Engineer: Which surface does this nanobody cover on the AMP-binding enzyme C-terminal domain-containing protein from a Peptococcaceae bacterium? Both chains are numbered sequentially, without antibody numbering.

Target: MMQKKTPERALFNYRELEDYLLTYPSVADVAVLPDLAVGEEVIAYVVPVPGVFDPERLKAFFMKKLKSRNITGFIEYRDSLPRSNTGKLYIRRLLKAVVEEK

Starting nanobody: EVQLVESGGGVVQPGGSLRLSCAASGSIDSSSILAWYRQAPGKQRELVALIYNEDVYQSADSVKGRFTISRVNAKDTVYLQMNSLRPEDTALYYCYMLRFYYRSFRAYWGQGTLVTVSS

Analyst: It covers a target helix bearing Ile91, Arg92, Leu95 and Lys96, the strand and loop from Leu33 to Glu40, and the stretch from Leu11 to Arg15. All structures and verdicts here come from computation, not from measurement.

Engineer: The first step changes the binder by Tyr52→Val/Tyr57→Ile/Phe105→Gln/Arg106→Phe. What happens?

Analyst: It is expected to enhance affinity and becomes the current lead. In CDR3, Gln105 still touches target Tyr14 and adds hydrogen bonds to the backbone of Phe12 and Val32, while Phe106 offers target Leu11 a greasy partner. In CDR2, Val52 keeps only target Arg92, and Ile57 retains Leu95 and Lys96. No single swap can claim the gain.

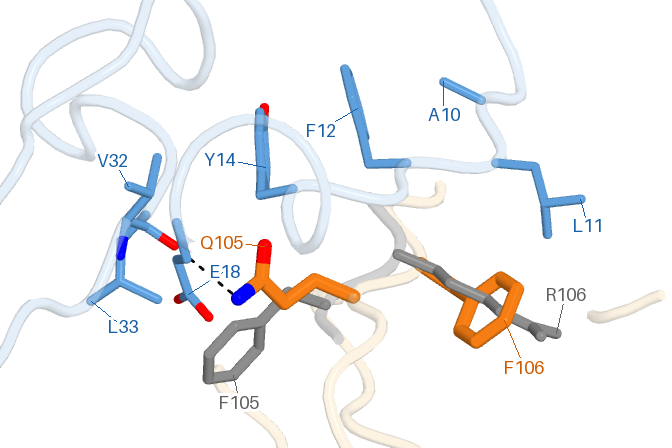
Phe105→Gln/Arg106→Phe near target Leu11, Phe12, Tyr14 and Val32, with old side chains gray, new ones orange and target residues blue. These views use one predicted model apiece and draw its polar contacts as dashes; some don't hold up in repeat predictions, and the text doesn't count them.

Engineer: And Tyr101→Thr, in CDR3?

Analyst: Superior by the score, so it is carried forward. Neither residue steadily touches the target, which suggests an indirect effect. Binder Gln105 gains a backbone hydrogen bond to target Asn13, and binder Arg103 leaves the like-charged target Arg15.

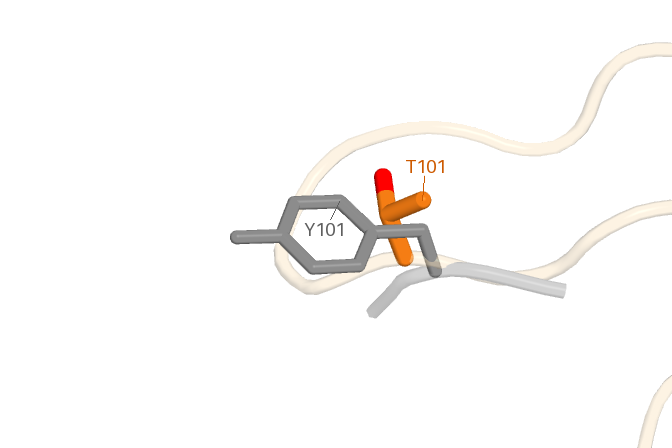
Tyr101→Thr, with no target residue close enough to draw.

Engineer: What about Leu50→Ser/Phe100→Trp/Phe106→Tyr/Tyr108→Leu?

Analyst: That is far inferior by the score. Ser50 gives up target Leu36, and Tyr106 keeps Leu11 but loses Phe12 and Asn13. Trp100 adds target Leu33, and Leu108 trades Ala10 for Arg9. Lost packing may be the cost, though the swaps cannot be separated.

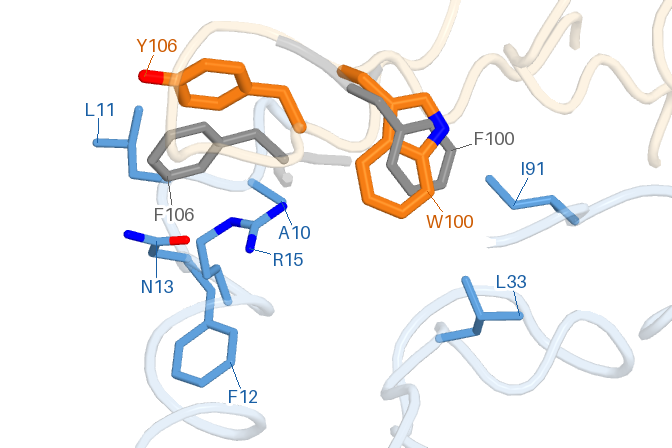
Phe106→Tyr/Phe100→Trp near target Leu11, Phe12, Asn13, Leu33 and Ile91.

Engineer: How does Tyr108→Pro fare?

Analyst: It is expected to reduce affinity sharply. The contact with target Ala10 disappears, and binder Gln105 loses its bonds to Asn13 and Tyr14. Proline restricts the backbone, so it may distort CDR3.

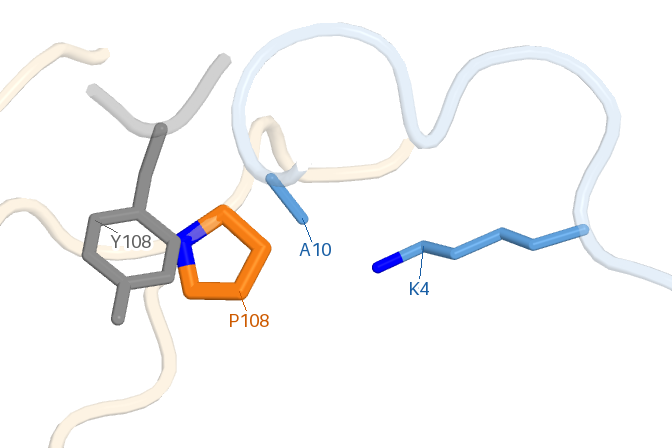
Tyr108→Pro near target Lys4 and Ala10.

Engineer: Next is Ile33→Tyr/Ile57→Arg/Thr101→Tyr/Gln105→Asn.

Analyst: Far inferior by the score, with no dependable binding geometry to inspect. The swaps replace both isoleucines resting on target Leu95, put a positive charge beside target Arg92 and Lys96, and shorten the hydrogen-bonding Gln105. Any of these could hurt.

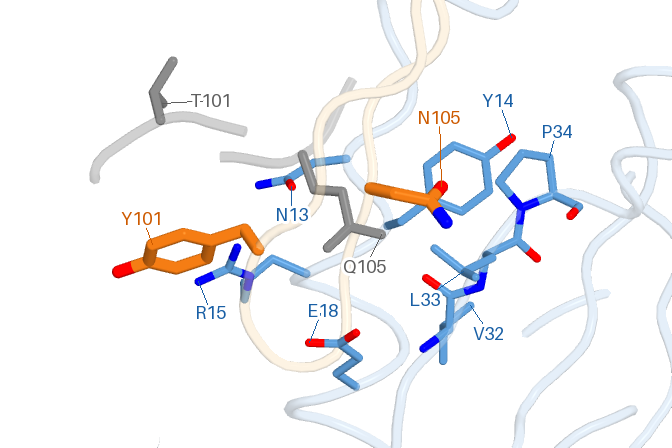
Gln105→Asn/Thr101→Tyr, laid onto the earlier design's pose, near target Asn13, Tyr14 and Val32.

Engineer: What does Ser104→Leu do in CDR3?

Analyst: It is expected to reduce affinity. Serine only grazes target Asn13 and Arg15. Leucine rests against Asn13, but the binder shifts and its Gln105 loses backbone bonds to Asn13 and Tyr14. The added bulk seems to displace more useful contacts.

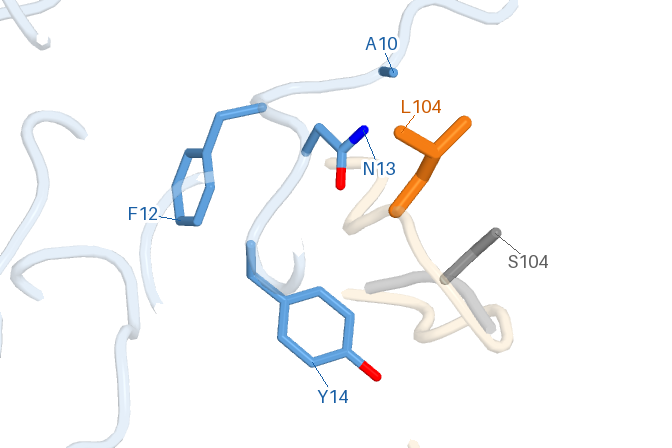
Ser104→Leu near target Phe12, Asn13 and Tyr14.

Engineer: And Ile33→Phe/Ile57→Glu/Phe100→Tyr/Ser104→His?

Analyst: The score puts it far below the current lead, and its placement is too uncertain to read. In the lead, binder Ile33, Ile57 and Phe100 cover target Ile91 and Leu95 between them. Larger rings or a charge may suit that greasy patch poorly.

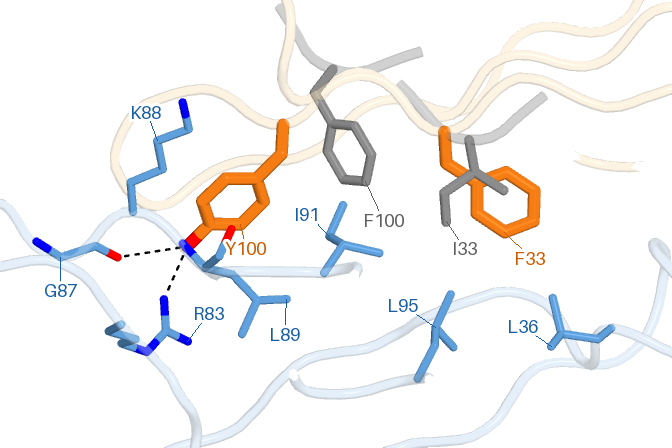
Ile33→Phe/Phe100→Tyr near target Leu36, Ile91 and Leu95.

Engineer: What about Ile57→Thr alone?

Analyst: A large drop in affinity is predicted, and the model cannot place the binder reliably. Isoleucine lies against target Arg92, Leu95 and Lys96. Threonine keeps the branching but is smaller and polar, so hydrophobic coverage probably matters here.

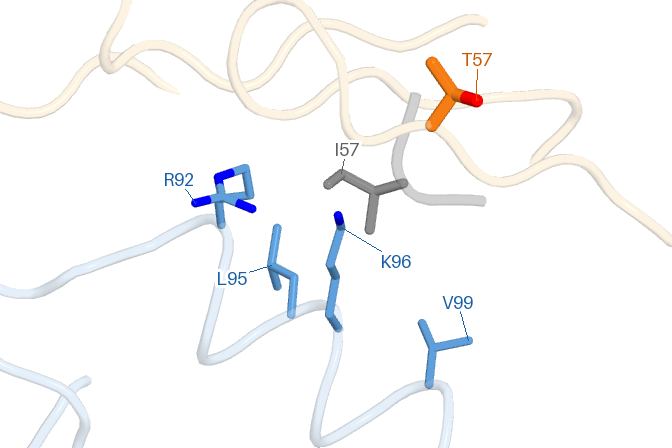
Ile57→Thr, laid onto the earlier design's pose, near target Arg92, Leu95 and Lys96.

Engineer: In CDR1, how does Ser31→Arg compare?

Analyst: It is about level by the score, so the current lead stays. Serine just brushes target Lys88 and Ile91. Arginine brings a like charge near Lys88, and new packing elsewhere may offset the repulsion.

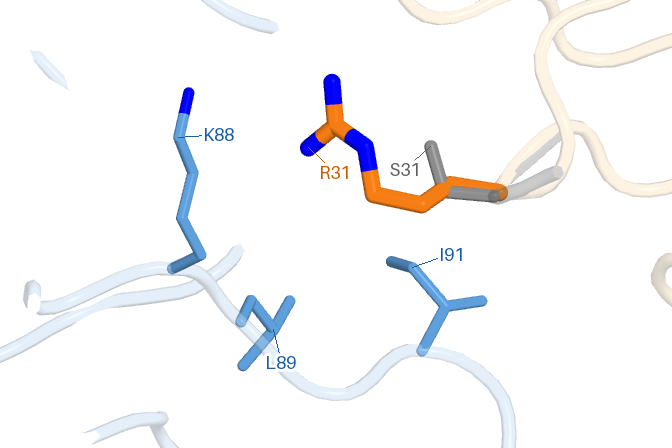
Ser31→Arg near target Lys88, Leu89 and Ile91.

Engineer: Then Val52→Leu/Ile57→Met/Gln58→Trp/Ser104→His?

Analyst: This is expected to reduce affinity greatly. Leu52 keeps target Arg92, Trp58 bonds to the Val99 backbone and His104 meets Ala10 and Asn13, but Met57 loses Leu95. The binder also moves, breaking the backbone bond from its framework Leu47 to target Ala37. The combined bulk may be unseating it.

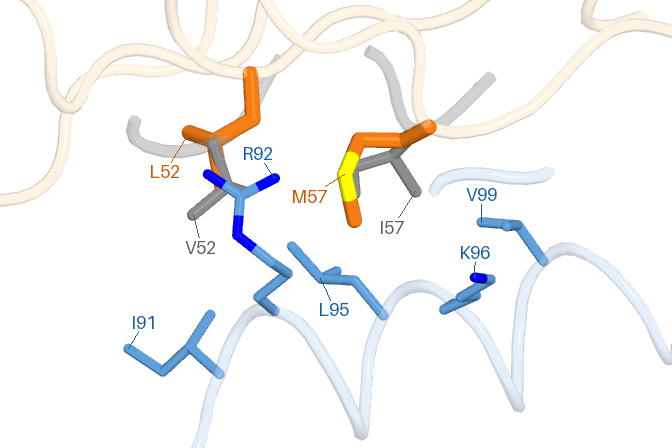
Ile57→Met/Val52→Leu near target Arg92, Leu95 and Lys96.

Engineer: What comes of Gln58→Asp, in CDR2?

Analyst: It is inferior by the score. Aspartate keeps target Val99 and adds a salt bridge to Lys102, yet binder Gln105 loses its backbone bonds to Asn13 and Tyr14. An exposed charge pair may not repay that loss.

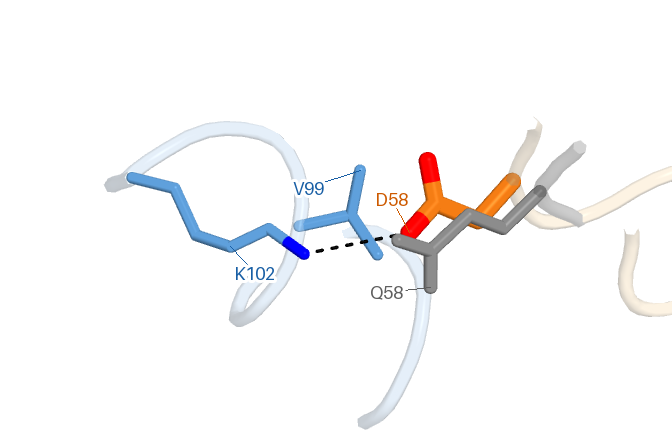
Gln58→Asp near target Val99 and Lys102.

Engineer: And Ile57→Leu?

Analyst: Predicted affinity falls. Leucine touches the same target residues, Arg92, Leu95 and Lys96, so the contacts do not explain it. Isoleucine's shape may simply fit better.

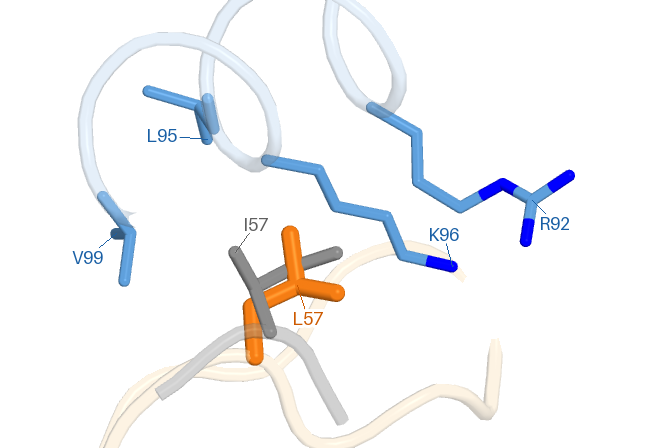
Ile57→Leu near target Arg92, Leu95 and Lys96.

Engineer: How about Ser104→Gly?

Analyst: It is expected to enhance affinity and takes over as the current lead. Glycine hardly touches the target either, but binder Thr101, Tyr102 and Gln105 gain hydrogen bonds with target Arg15, while Gln105 releases Val32. Glycine's backbone freedom probably lets the loop settle closer, where leucine seems to crowd it.

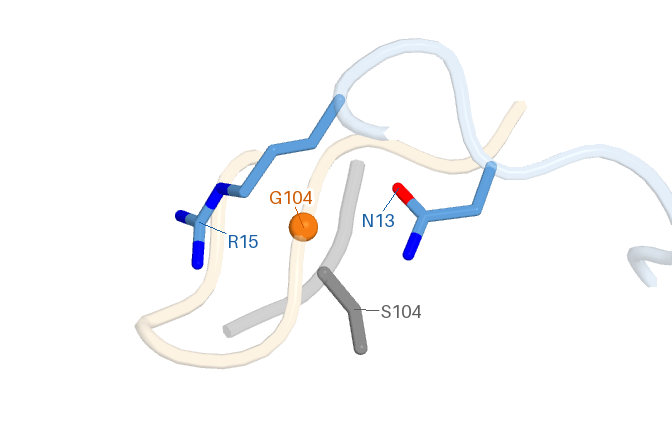
Ser104→Gly near target Asn13 and Arg15.

Engineer: Now Ser31→Asp/Ile33→Val/Asp55→Glu/Arg103→Gln.

Analyst: Superior by the score, and all four swaps join the current lead. Asp31 forms a salt bridge with target Lys88. Glu55 keeps the bridges to target Arg92 and Lys96 and now also lies along Lys96. Val33 holds Leu95 but drops Ile91, and Gln103 preserves the backbone bond to Asn13. A more negative binder plausibly suits this basic surface, though no swap is isolated.

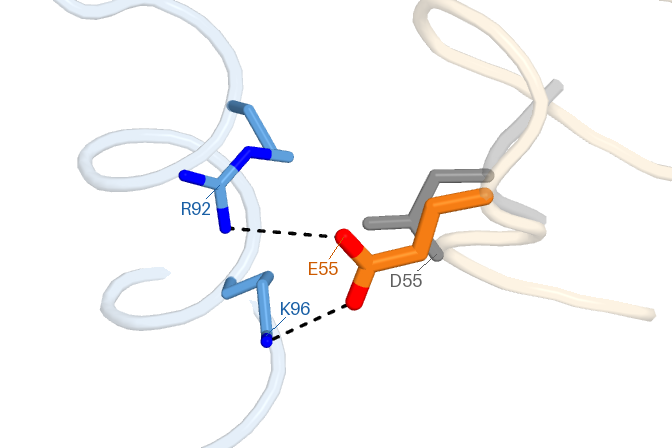
Asp55→Glu near target Arg92 and Lys96.

Engineer: What of Leu50→Phe/Tyr96→Thr/Leu98→Trp/Thr101→Val?

Analyst: Expected affinity falls steeply. Phe50 and Trp98 reach more of the target, but Thr96 loses Leu36 and Val101 loses the bond to Arg15. The binder shifts, and its framework Tyr37 and Arg45 let go of target Val38. The bigger rings may pry that edge away.

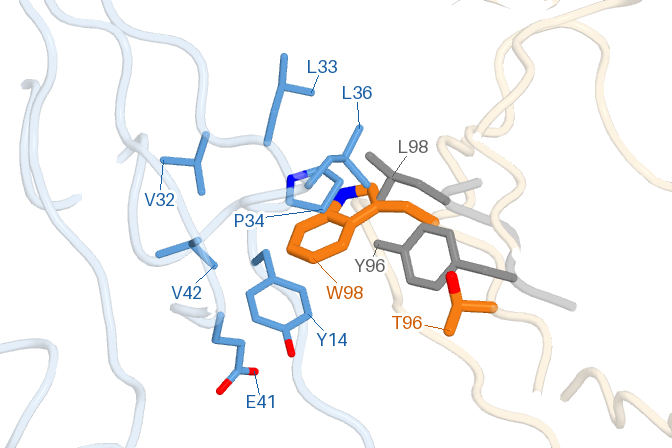
Leu98→Trp/Tyr96→Thr near target Tyr14, Pro34, Leu36 and Val42.

Engineer: And Ile57→Leu/Phe100→Tyr/Tyr102→Phe/Phe106→Trp?

Analyst: This one is inferior by the score. Tyr100 leaves target Leu33 and Ile91 for Lys88 and Leu89, and Trp106 loses Leu11 and Phe12. Phe102 keeps its backbone bond to target Arg15. Leu57 adds target Arg92, but that swap is already unfavorable alone in an earlier lead. Lost hydrophobic packing may contribute too.

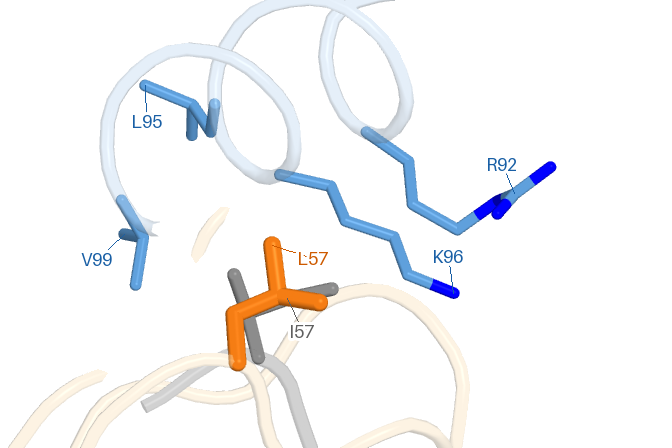
Ile57→Leu near target Arg92, Leu95 and Lys96.

Engineer: Which design is best overall?

Analyst: The one combining Ser31→Asp/Ile33→Val/Tyr52→Val/Asp55→Glu/Tyr57→Ile/Tyr101→Thr/Arg103→Gln/Ser104→Gly/Phe105→Gln/Arg106→Phe. It is far superior to the start by the score, with a confidently predicted interface.

Final nanobody: EVQLVESGGGVVQPGGSLRLSCAASGSIDSDSVLAWYRQAPGKQRELVALIVNEEVIQSADSVKGRFTISRVNAKDTVYLQMNSLRPEDTALYYCYMLRFTYQGQFAYWGQGTLVTVSS

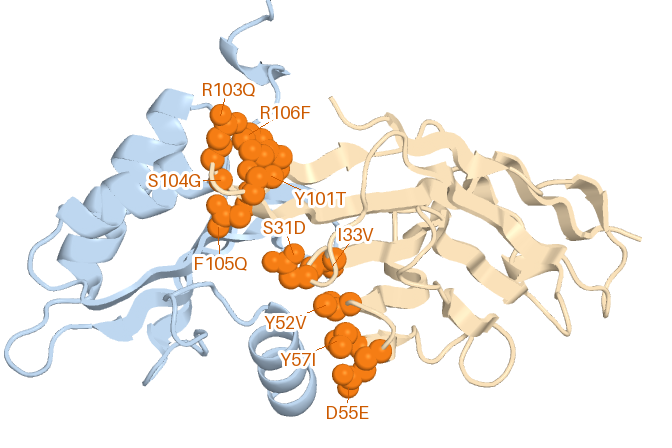
The final complex, with the target pale blue, the binder pale orange and side chains that differ from the start as orange spheres.

Engineer: So what does this target want from a binder?

Analyst: Along the target helix, the predictions favor compact hydrophobic residues, especially binder Ile57 with Val33 on Leu95, and acids at binder 31 and 55 facing Lys88, Arg92 and Lys96. In CDR3 they favor a flexible Gly104, with Gln105 hydrogen-bonding along target Asn13 to Glu18. Binder Phe100 covers target Leu33 and Ile91, Phe106 covers Leu11 and Phe12, and framework Tyr37 and Arg45 hold the target from Leu36 to Glu40. They disfavor threonine or leucine at binder 57, bulk at 104, proline at 108, and added contacts that come at the cost of backbone hydrogen bonds.